# Designing a minibinder for an Actinomycetes nuclear transport factor 2 family protein

Target sequence: MGISSERDLVDFLVAYTRDMALSEEEPGVILDRYFVPDFQYRNDGLVIDRQRMIEHVRPVRKNVDRAAMAAGDRSGIEIHEALVREDRIAARWTLRTRLRKGRTFVAEVHMFGRLAPDGRIQRIDQLTRQLDEDR

Starting binder sequence: GDEELEKMSIEELRELLERLIEEAEESDDDDGDEVSEKIAFAFLKVYPLNFKEAIQNPGGYVKYLNREELIVVIRAVLRR

Backbone model:
């Protein structure tokens, strides 16, 4: 039904990017499953609306190597905290991935958000910071 | 600097970012690696919710950025 528990929030954080990369559904259909139509997404001051989210997904689908993704880690995230209380959500996770030159890239994400009454996301405010490779 | 980026066309911004990515990927030294990490971090900011594919291969994603996103990324990469 939407996000109503910490497990739902964790599942969303993993499933959203997997679905966007691998599903044959239109990106807008996937967005409508998790977000209300007029959601606000703010990342470090940059506002990203529904149309920008859709455009960002298109090259993922065109460029993803499905065989390589099926063989490897598709999420790259480690969720440290996930909290849900009424219409409020919060999460903190680390993204770890290898860059083309072989270095490991690590960043930490802090996310706060609001849910609509049906459990879909109405708002996300997010901050990111880079971490050292060995941490 | 910042004022110069705002005067550039979107195609000029794309070409600049593509060149910055290529130069970083072709470099064998630590400076190239640091620039590559700056590019990855900047792409994380404009590609929400952890699309690591864009971080891993940013060159393939440049043409899908709008003007504001291009400026955000380029500014972050050129900043010391």
């Amino acid at each position: 039904m939407g996000i109503s528990s910490e497990r739902d929030l964790v599942d969303f954080l993993v499933a959203y990017t997997r679905d966007m990369a691998l599903s044959e559904e239109e990106p807008g259909v996937i967005l409508d499953r998790y977000f209300v139509p007029d959601f606000q997404y703010r990342n470090d001051g940059l506002v990203i609306d529904r149309q920008r989210m859709i455009e960002h997904v298109r090259p993922v689908r065109k460029n993803v190597d499905r065989a390589a993704m099926a063989a490897g880690d598709r999420s790259g995230i480690e969720i440290h905290e996930a909290l849900v209380r009424e219409d409020r959500i919060a999460a903190r996770w680390t993204l770890r991935t290898r860059l083309r030159k072989g270095r490991t890239f690590v960043a930490e994400v802090h996310m706060f958000g609001r849910l609509a009454p049906d459990g879909r996301i109405q708002r996300i405010d997010q901050l990111t910071r880079q971490l050292d490779e060995d941490r | 600097g910042d004022e110069e980026l705002e005067k550039m066309s979107i195609e000029e911004l794309r070409e600049l970012l593509e060149r910055l990515i290529e130069e970083a990927e072709e470099s064998d030294d630590d400076d190239g690696d640091e620039v590559s990490e700056k590019i990855a971090f900047a792409f994380l900011k404009v590609y929400p919710l952890n699309f690591k594919e864009a971080i891993q291969n940013p060159g393939g994603y440049v043409k899908y950025l709008n003007r504001e996103e291009l400026i955000v990324v380029i500014r972050a990469v050129l900043r010391r």

All structures and binding outcomes here come from computational prediction rather than measurement.

## 1. Binder positions 40 and 51

Do methionine in place of Ala40 and leucine in place of Phe51 give the target a stronger partner than the starting design?

Result: No, a weaker one is predicted. Met40, in helix 3, touches the target's Leu99 and Phe105 as alanine does. Loop residue Phe51 lies against the target's Tyr16, Thr17, Met20, Val57 and Val60, whereas leucine meets only Leu95. Leaving that largely hydrophobic patch may be costly, though neither change is tested alone. Both are dropped.

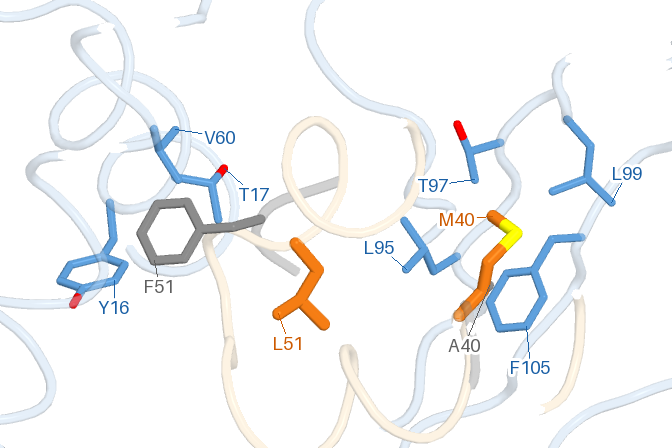
Leucine in place of Phe51 and methionine in place of Ala40 near the target's Tyr16, Val60, Leu95 and Phe105, with old side chains gray, new ones orange and target residues blue. Only one of the repeated predictions is pictured each time, with dashes for its possible hydrogen bonds; the text goes by what most predictions agree on, which may be fewer bonds.

## 2. Binder position 33

Is the mutant with threonine in place of Asp33 a better, worse or equivalent binder?

Result: Equivalent, by prediction. This helix 3 aspartate forms salt bridges with the target's Lys101 and Arg103. Neutral threonine simply rests against Arg103, so the bridges appear dispensable. Asp33 stays.

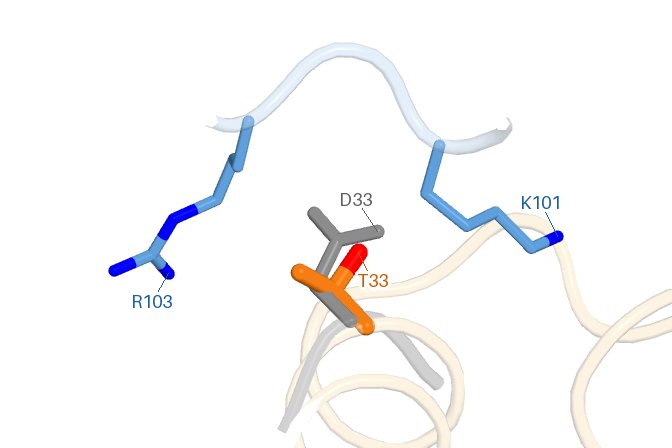
Threonine in place of Asp33, with the target's Lys101 and Arg103.

## 3. Binder position 37

Does valine in place of Glu37 make the binder stick better?

Result: No, predicted binding stays roughly where it is. Glu37, in helix 3, has a salt bridge to the target's Arg103 and a hydrogen bond to Gln130. Valine trades these for nonpolar contact with Arg103 and Phe105, which may compensate. Glu37 stays.

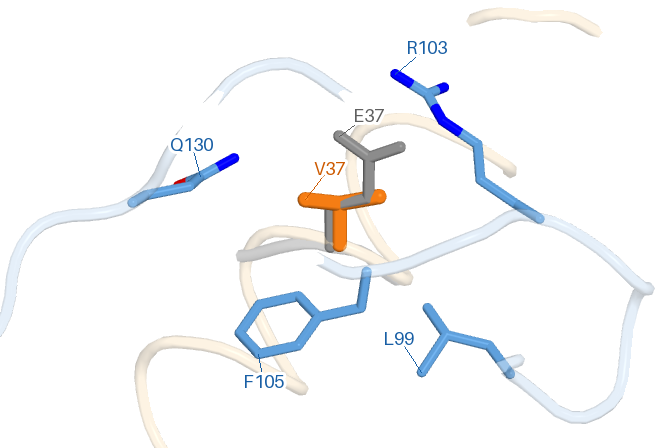
Valine in place of Glu37, with the target's Arg103, Phe105 and Gln130.

## 4. Binder position 45

What does aspartate in place of Lys45 do to affinity?

Result: It sharply reduces predicted affinity. Late in helix 3, Lys45 forms a salt bridge with the target's Asp44 and hydrogen bonds to Thr128 and, through backbone, Asn43. The mutant cannot be placed reliably on the target, plausibly because two negative charges would now face each other. Lys45 stays.

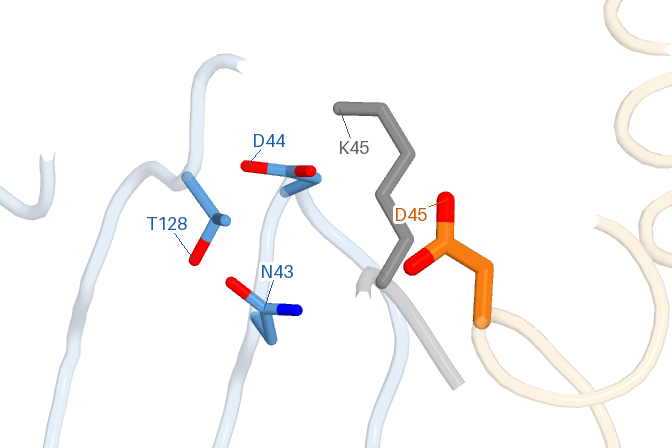
Aspartate in place of Lys45, with the target's Asn43, Asp44 and Thr128.

## 5. Binder positions 40 and 46

Do isoleucine in place of Ala40 and alanine in place of Val46 give the target a stronger partner?

Result: No, a weaker one is expected. Both sit in helix 3. Ile40 still meets the target's Leu99 and Phe105, while Ala46 keeps a backbone hydrogen bond to the target's His56 but loses valine's contact with Leu46. Crowding at 40 or lost hydrophobic contact at 46 could be responsible. Neither is kept.

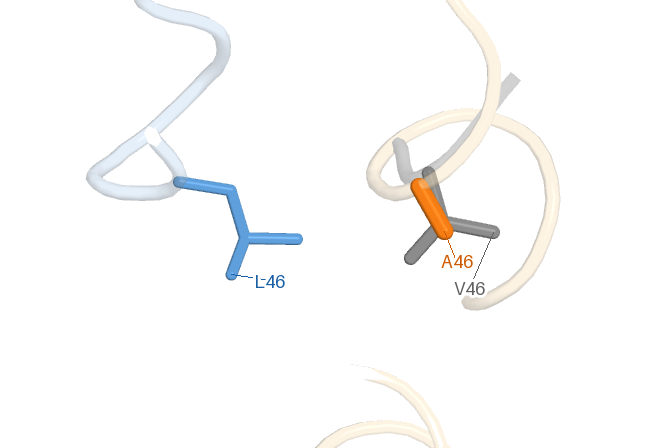
Alanine in place of Val46, with the target's Leu46.

## 6. Binder positions 52 and 66

With phenylalanine in place of Lys52 and proline in place of Asn66, is the binder better, worse or equivalent?

Result: Better, as modelled. Lys52, in helix 4, hydrogen bonds to the backbone of the target's Asp73. Phenylalanine instead lies across the target's Ser75, Gly76, Leu95 and Thr97, a strand surface that an aromatic ring could shield from water. Pro66 retains asparagine's contact with the target's Arg52 and may stiffen its loop. The credit cannot be divided, and both carry forward in the best design so far.

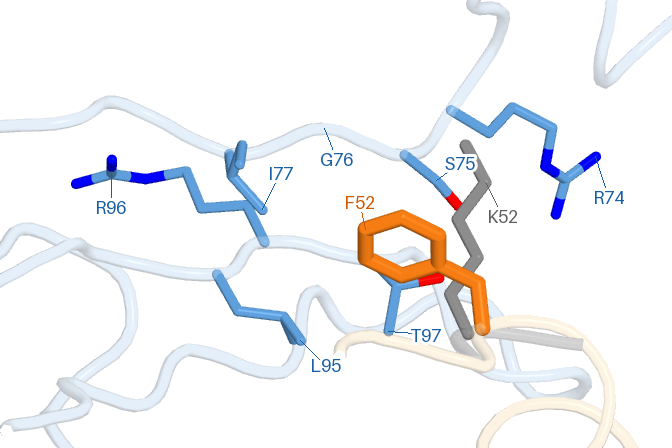
Phenylalanine in place of Lys52, with the target's Ser75, Gly76, Leu95 and Thr97.

## 7. Binder position 33

Does glutamate in place of Asp33 make the binder stick better than the best design so far?

Result: No, computed binding is about the same. The longer acid keeps the salt bridge to the target's Arg103 but loses the one to Lys101. As with threonine, this position seems tolerant. Asp33 stays.

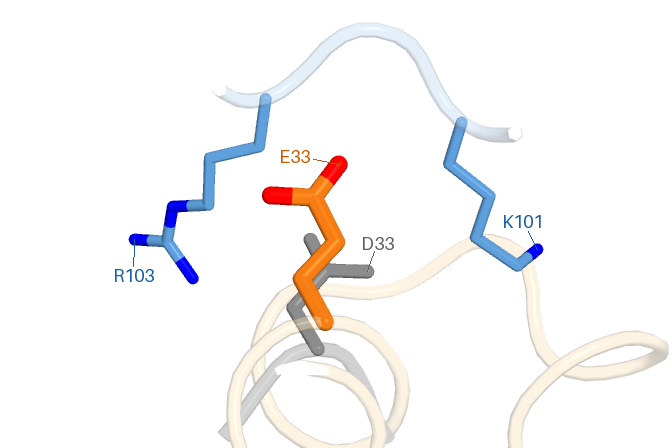
Glutamate in place of Asp33, with the target's Lys101 and Arg103.

## 8. Binder position 48

What does serine in place of Pro48 do to affinity?

Result: It reduces predicted affinity. Pro48, in the loop after helix 3, nestles against the target's Tyr41 and Ile48, while serine reaches only Tyr41. Proline probably supplies both nonpolar surface and loop rigidity, and it stays.

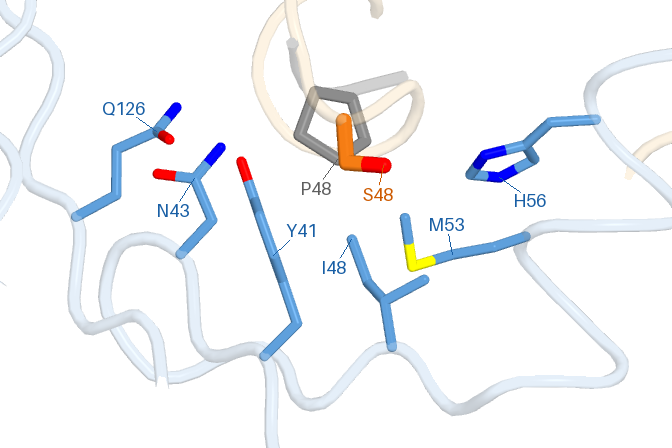
Serine in place of Pro48, with the target's Tyr41 and Ile48.

## 9. Binder positions 57 and 64

Do glutamine in place of Asn57 and leucine in place of Tyr64 give the target a stronger partner?

Result: No, a much weaker one is predicted. Loop residue Asn57 hydrogen bonds to the target's Arg100, but glutamine only grazes Arg100 and Asn63. In helix 5, Leu64 preserves tyrosine's contacts with the target's Arg52 and Pro59 and adds His56. These shifts do not readily explain so large a drop. Neither change is kept.

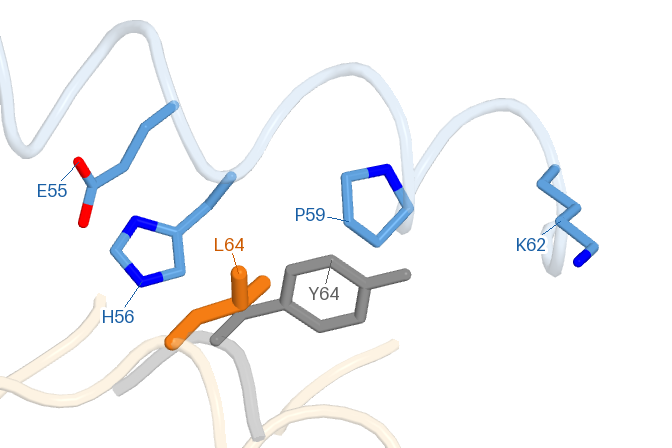
Leucine in place of Tyr64, with the target's His56 and Pro59.

## 10. Binder position 37

Does lysine in place of Glu37 make a better, worse or equivalent binder?

Result: An equivalent one, in the prediction. Lysine gives up the target's Arg103 and Gln130 and forms a salt bridge with its Glu133. With both charges nearby, the site seems to accept an acid, a base or neutral valine. Glu37 stays.

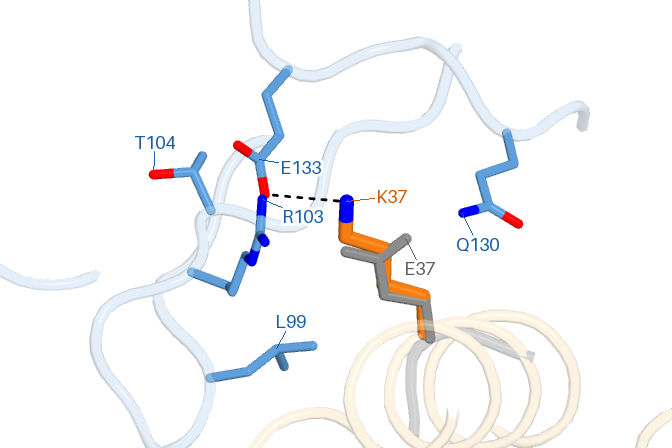
Lysine in place of Glu37, with the target's Arg103, Gln130 and Glu133.

## 11. Binder position 40

Does tyrosine in place of Ala40 make the binder stick better?

Result: No, predicted binding worsens. Alanine touches the target's Leu99 and Phe105, but tyrosine keeps only Phe105, and the binder's Ile55 loses its own contact with that residue. The ring may be too bulky here. Ala40 stays.

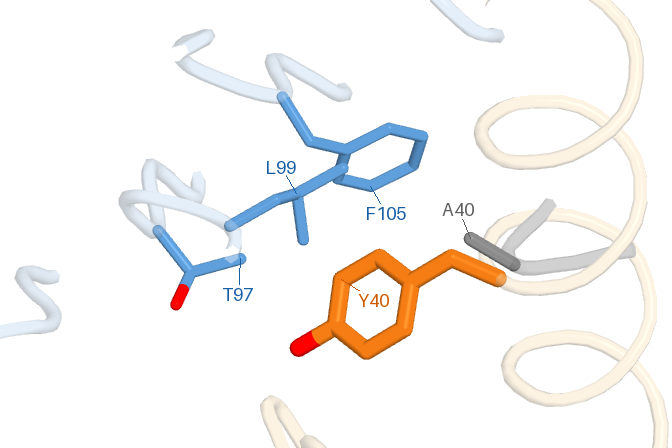
Tyrosine in place of Ala40, with the target's Leu99 and Phe105.

## 12. Binder position 40

What does glycine in place of Ala40 do to affinity?

Result: It lowers computed affinity. Without the methyl group, the residue loses the target's Leu99 and hardly reaches Phe105. Glycine may also loosen helix 3. Alanine seems the closest fit among the residues tried, and it stays.

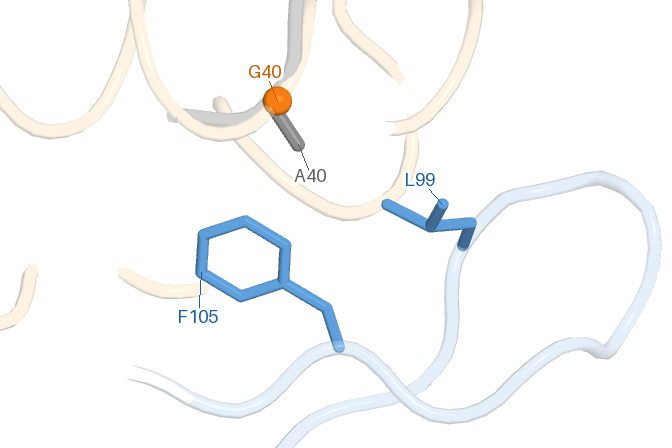
Glycine in place of Ala40, with the target's Leu99 and Phe105.

## 13. Binder positions 40 and 41

Do tyrosine in place of Ala40 and histidine in place of Phe41 give the target a stronger partner?

Result: No, a far weaker one is predicted. The original helix 3 pair covers the target's Leu99, Phe105, Thr128, Arg129 and Gln130, but the mutant has no dependable bound structure to compare. Tyr40 is unfavorable by itself, and the combination fares worse still, which does not reveal how His41 would act alone. The pair is dropped.

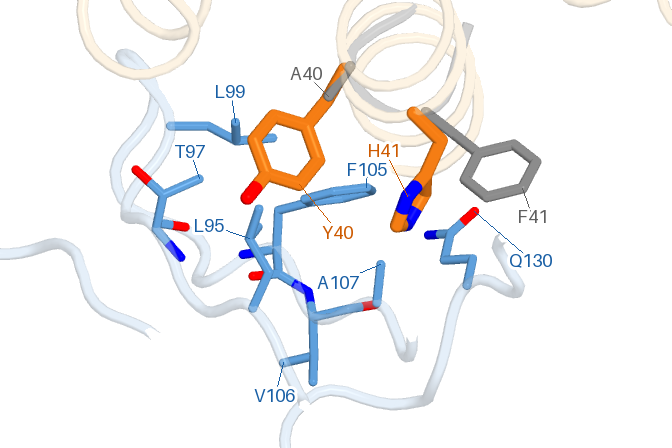
Tyrosine in place of Ala40 and histidine in place of Phe41, laid onto the earlier design's pose near the target's Leu99, Phe105 and Gln130.

## 14. Binder position 30

Is the mutant with glutamate in place of Asp30 a better, worse or equivalent binder?

Result: Equivalent, as computed. In the best design so far, this helix 3 residue has no lasting contact with the target, and glutamate gains none, which probably explains the indifference. Asp30 stays.

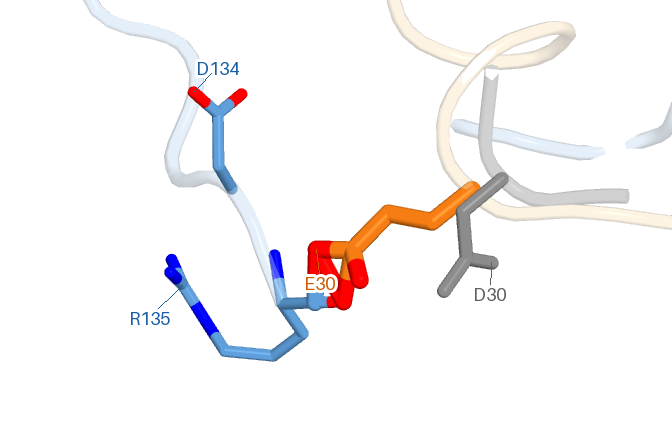
Glutamate in place of Asp30, with the target's Asp134 and Arg135.

## 15. Binder positions 52 and 57

Do tryptophan in place of Phe52 and glycine in place of Asn57 make the binder stick better?

Result: No, binding is expected to worsen. Tryptophan keeps the target's Leu95 and reaches Met69, but leaves Ser75, Gly76 and Thr97. Glycine loses asparagine's hydrogen bond to the target's Arg100. An oversized ring or a looser loop could be at fault. Neither change is kept.

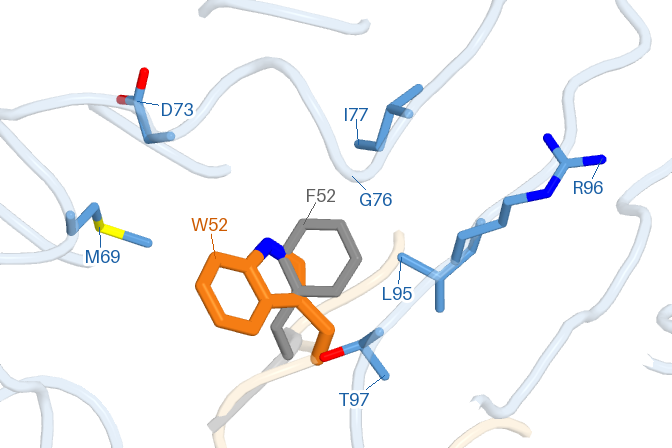
Tryptophan in place of Phe52, with the target's Met69, Gly76, Leu95 and Thr97.

## 16. Binder position 41

What does leucine in place of Phe41 do to affinity?

Result: It leaves predicted affinity about the same. Leucine holds on to the target's Phe105 and Gln130 but loses Thr128 and Arg129, suggesting that nonpolar contact with those polar residues adds little. The change is not adopted.

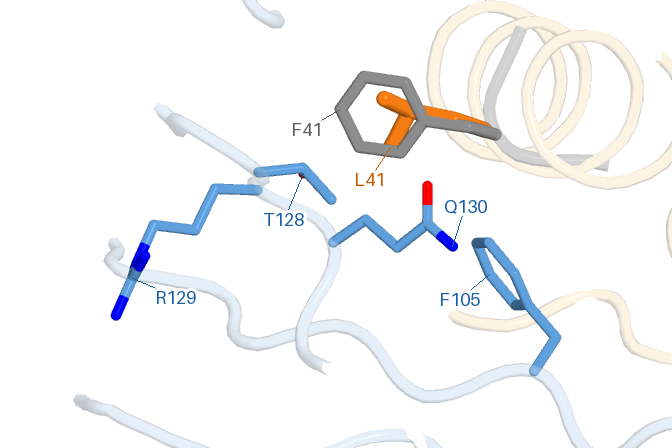
Leucine in place of Phe41, with the target's Phe105, Thr128, Arg129 and Gln130.

## 17. Binder positions 53 and 68

Do aspartate in place of Glu53 and arginine in place of Glu68 give the target a stronger partner?

Result: No, a much weaker one, as modelled. Glu53, in helix 4, leans on the target's Asn63 and Val64, which the shorter aspartate scarcely reaches. Arg68, in helix 6, touches the target's Leu46 as glutamate does, despite the reversed charge. The contacts leave the size of the loss unexplained. Both glutamates stay.

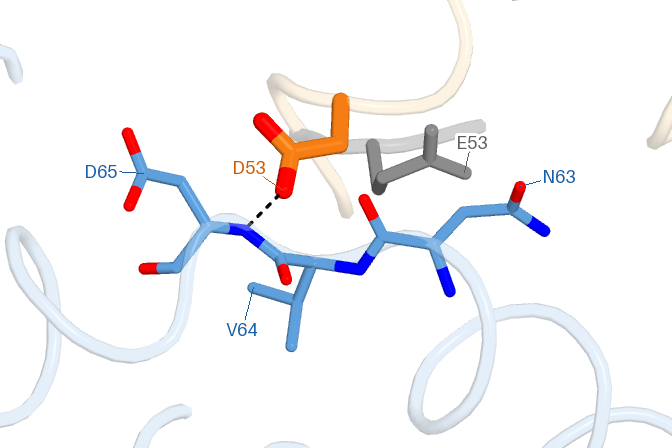
Aspartate in place of Glu53, with the target's Asn63 and Val64.

## 18. Binder position 41

With histidine in place of Phe41 as the only change, is the binder better, worse or equivalent?

Result: Better, by prediction. Histidine keeps phenylalanine's contacts with the target's Phe105, Thr128, Arg129 and Gln130, and adds a hydrogen bond to Thr128. A polar ring seems to suit this partly polar surface, offering a bond that neither phenylalanine nor leucine can. The poor showing of mutant 13 therefore appears to depend on Tyr40 being present. His41 joins the best design so far.

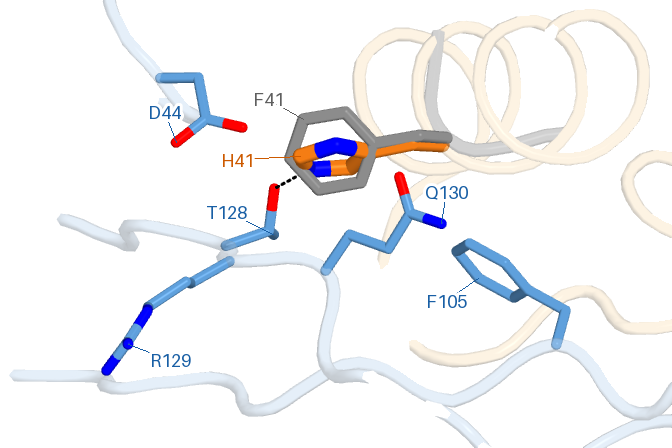
Histidine in place of Phe41, with the target's Phe105, Thr128, Arg129 and Gln130.

## 19. Binder positions 57 and 61

Do aspartate in place of Asn57 and isoleucine in place of Tyr61 make the binder stick better?

Result: No, predicted binding becomes far worse. Asn57 now only brushes the target's Arg100, while Tyr61, in helix 5, covers the target's Pro59, Val60 and Asn63. Neither replacement makes a persistent contact. Losing the broad tyrosine ring is a plausible cause, though it is not tested alone. Both changes are dropped.

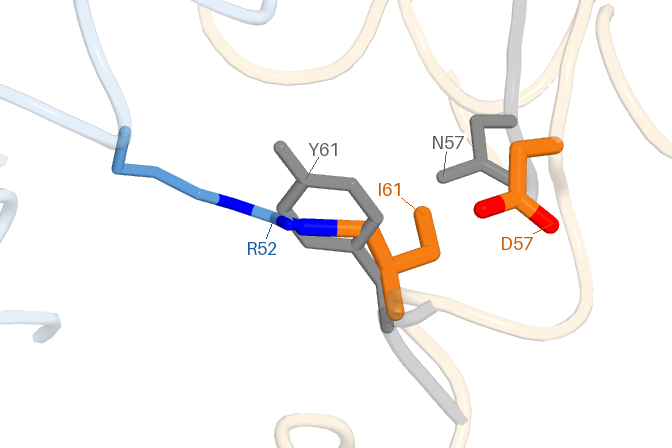
Isoleucine in place of Tyr61 and aspartate in place of Asn57 near the target's Arg52, with the old binder laid onto the new pose.

## The final design

The best design overall is mutant 18, with histidine in place of Phe41, phenylalanine in place of Lys52 and proline in place of Asn66. It is predicted to bind far better than the starting design, and its interface is modelled with confidence.

Final binder sequence: GDEELEKMSIEELRELLERLIEEAEESDDDDGDEVSEKIAHAFLKVYPLNFFEAIQNPGGYVKYLPREELIVVIRAVLRR

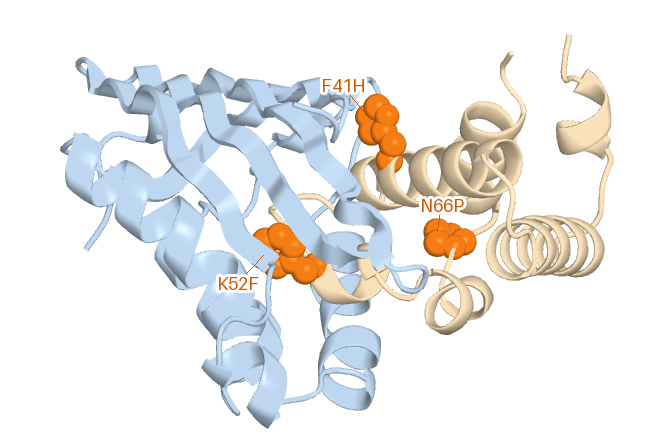
The whole final complex, with the target pale blue, the binder pale orange and side chains that differ from the start as orange spheres.

## What this target wants from a binder

The predictions favor an interface built on helix 3 and the loop and helix that follow it. They prefer alanine at binder position 40, against the target's Leu99 and Phe105, and a hydrogen-bonding ring at 41, beside the target's Thr128. They also favor lysine at 45, opposite the target's Asp44, and proline at 48, against its Tyr41 and Ile48.

Evidence from paired changes is less certain. It supports phenylalanine at binder position 51 on the target's helical patch around Tyr16 and Met20, phenylalanine at 52 over its Leu95 strand, and proline at 66. It also suggests keeping the binder's Val46, Glu53, Asn57, Tyr61, Tyr64 and Glu68.

Binder positions 30, 33 and 37 tolerate every change tried, without predicted gain. The predictions disfavor an acid at 45, serine at 48, and either glycine or a bulky side chain at 40, particularly tyrosine next to His41.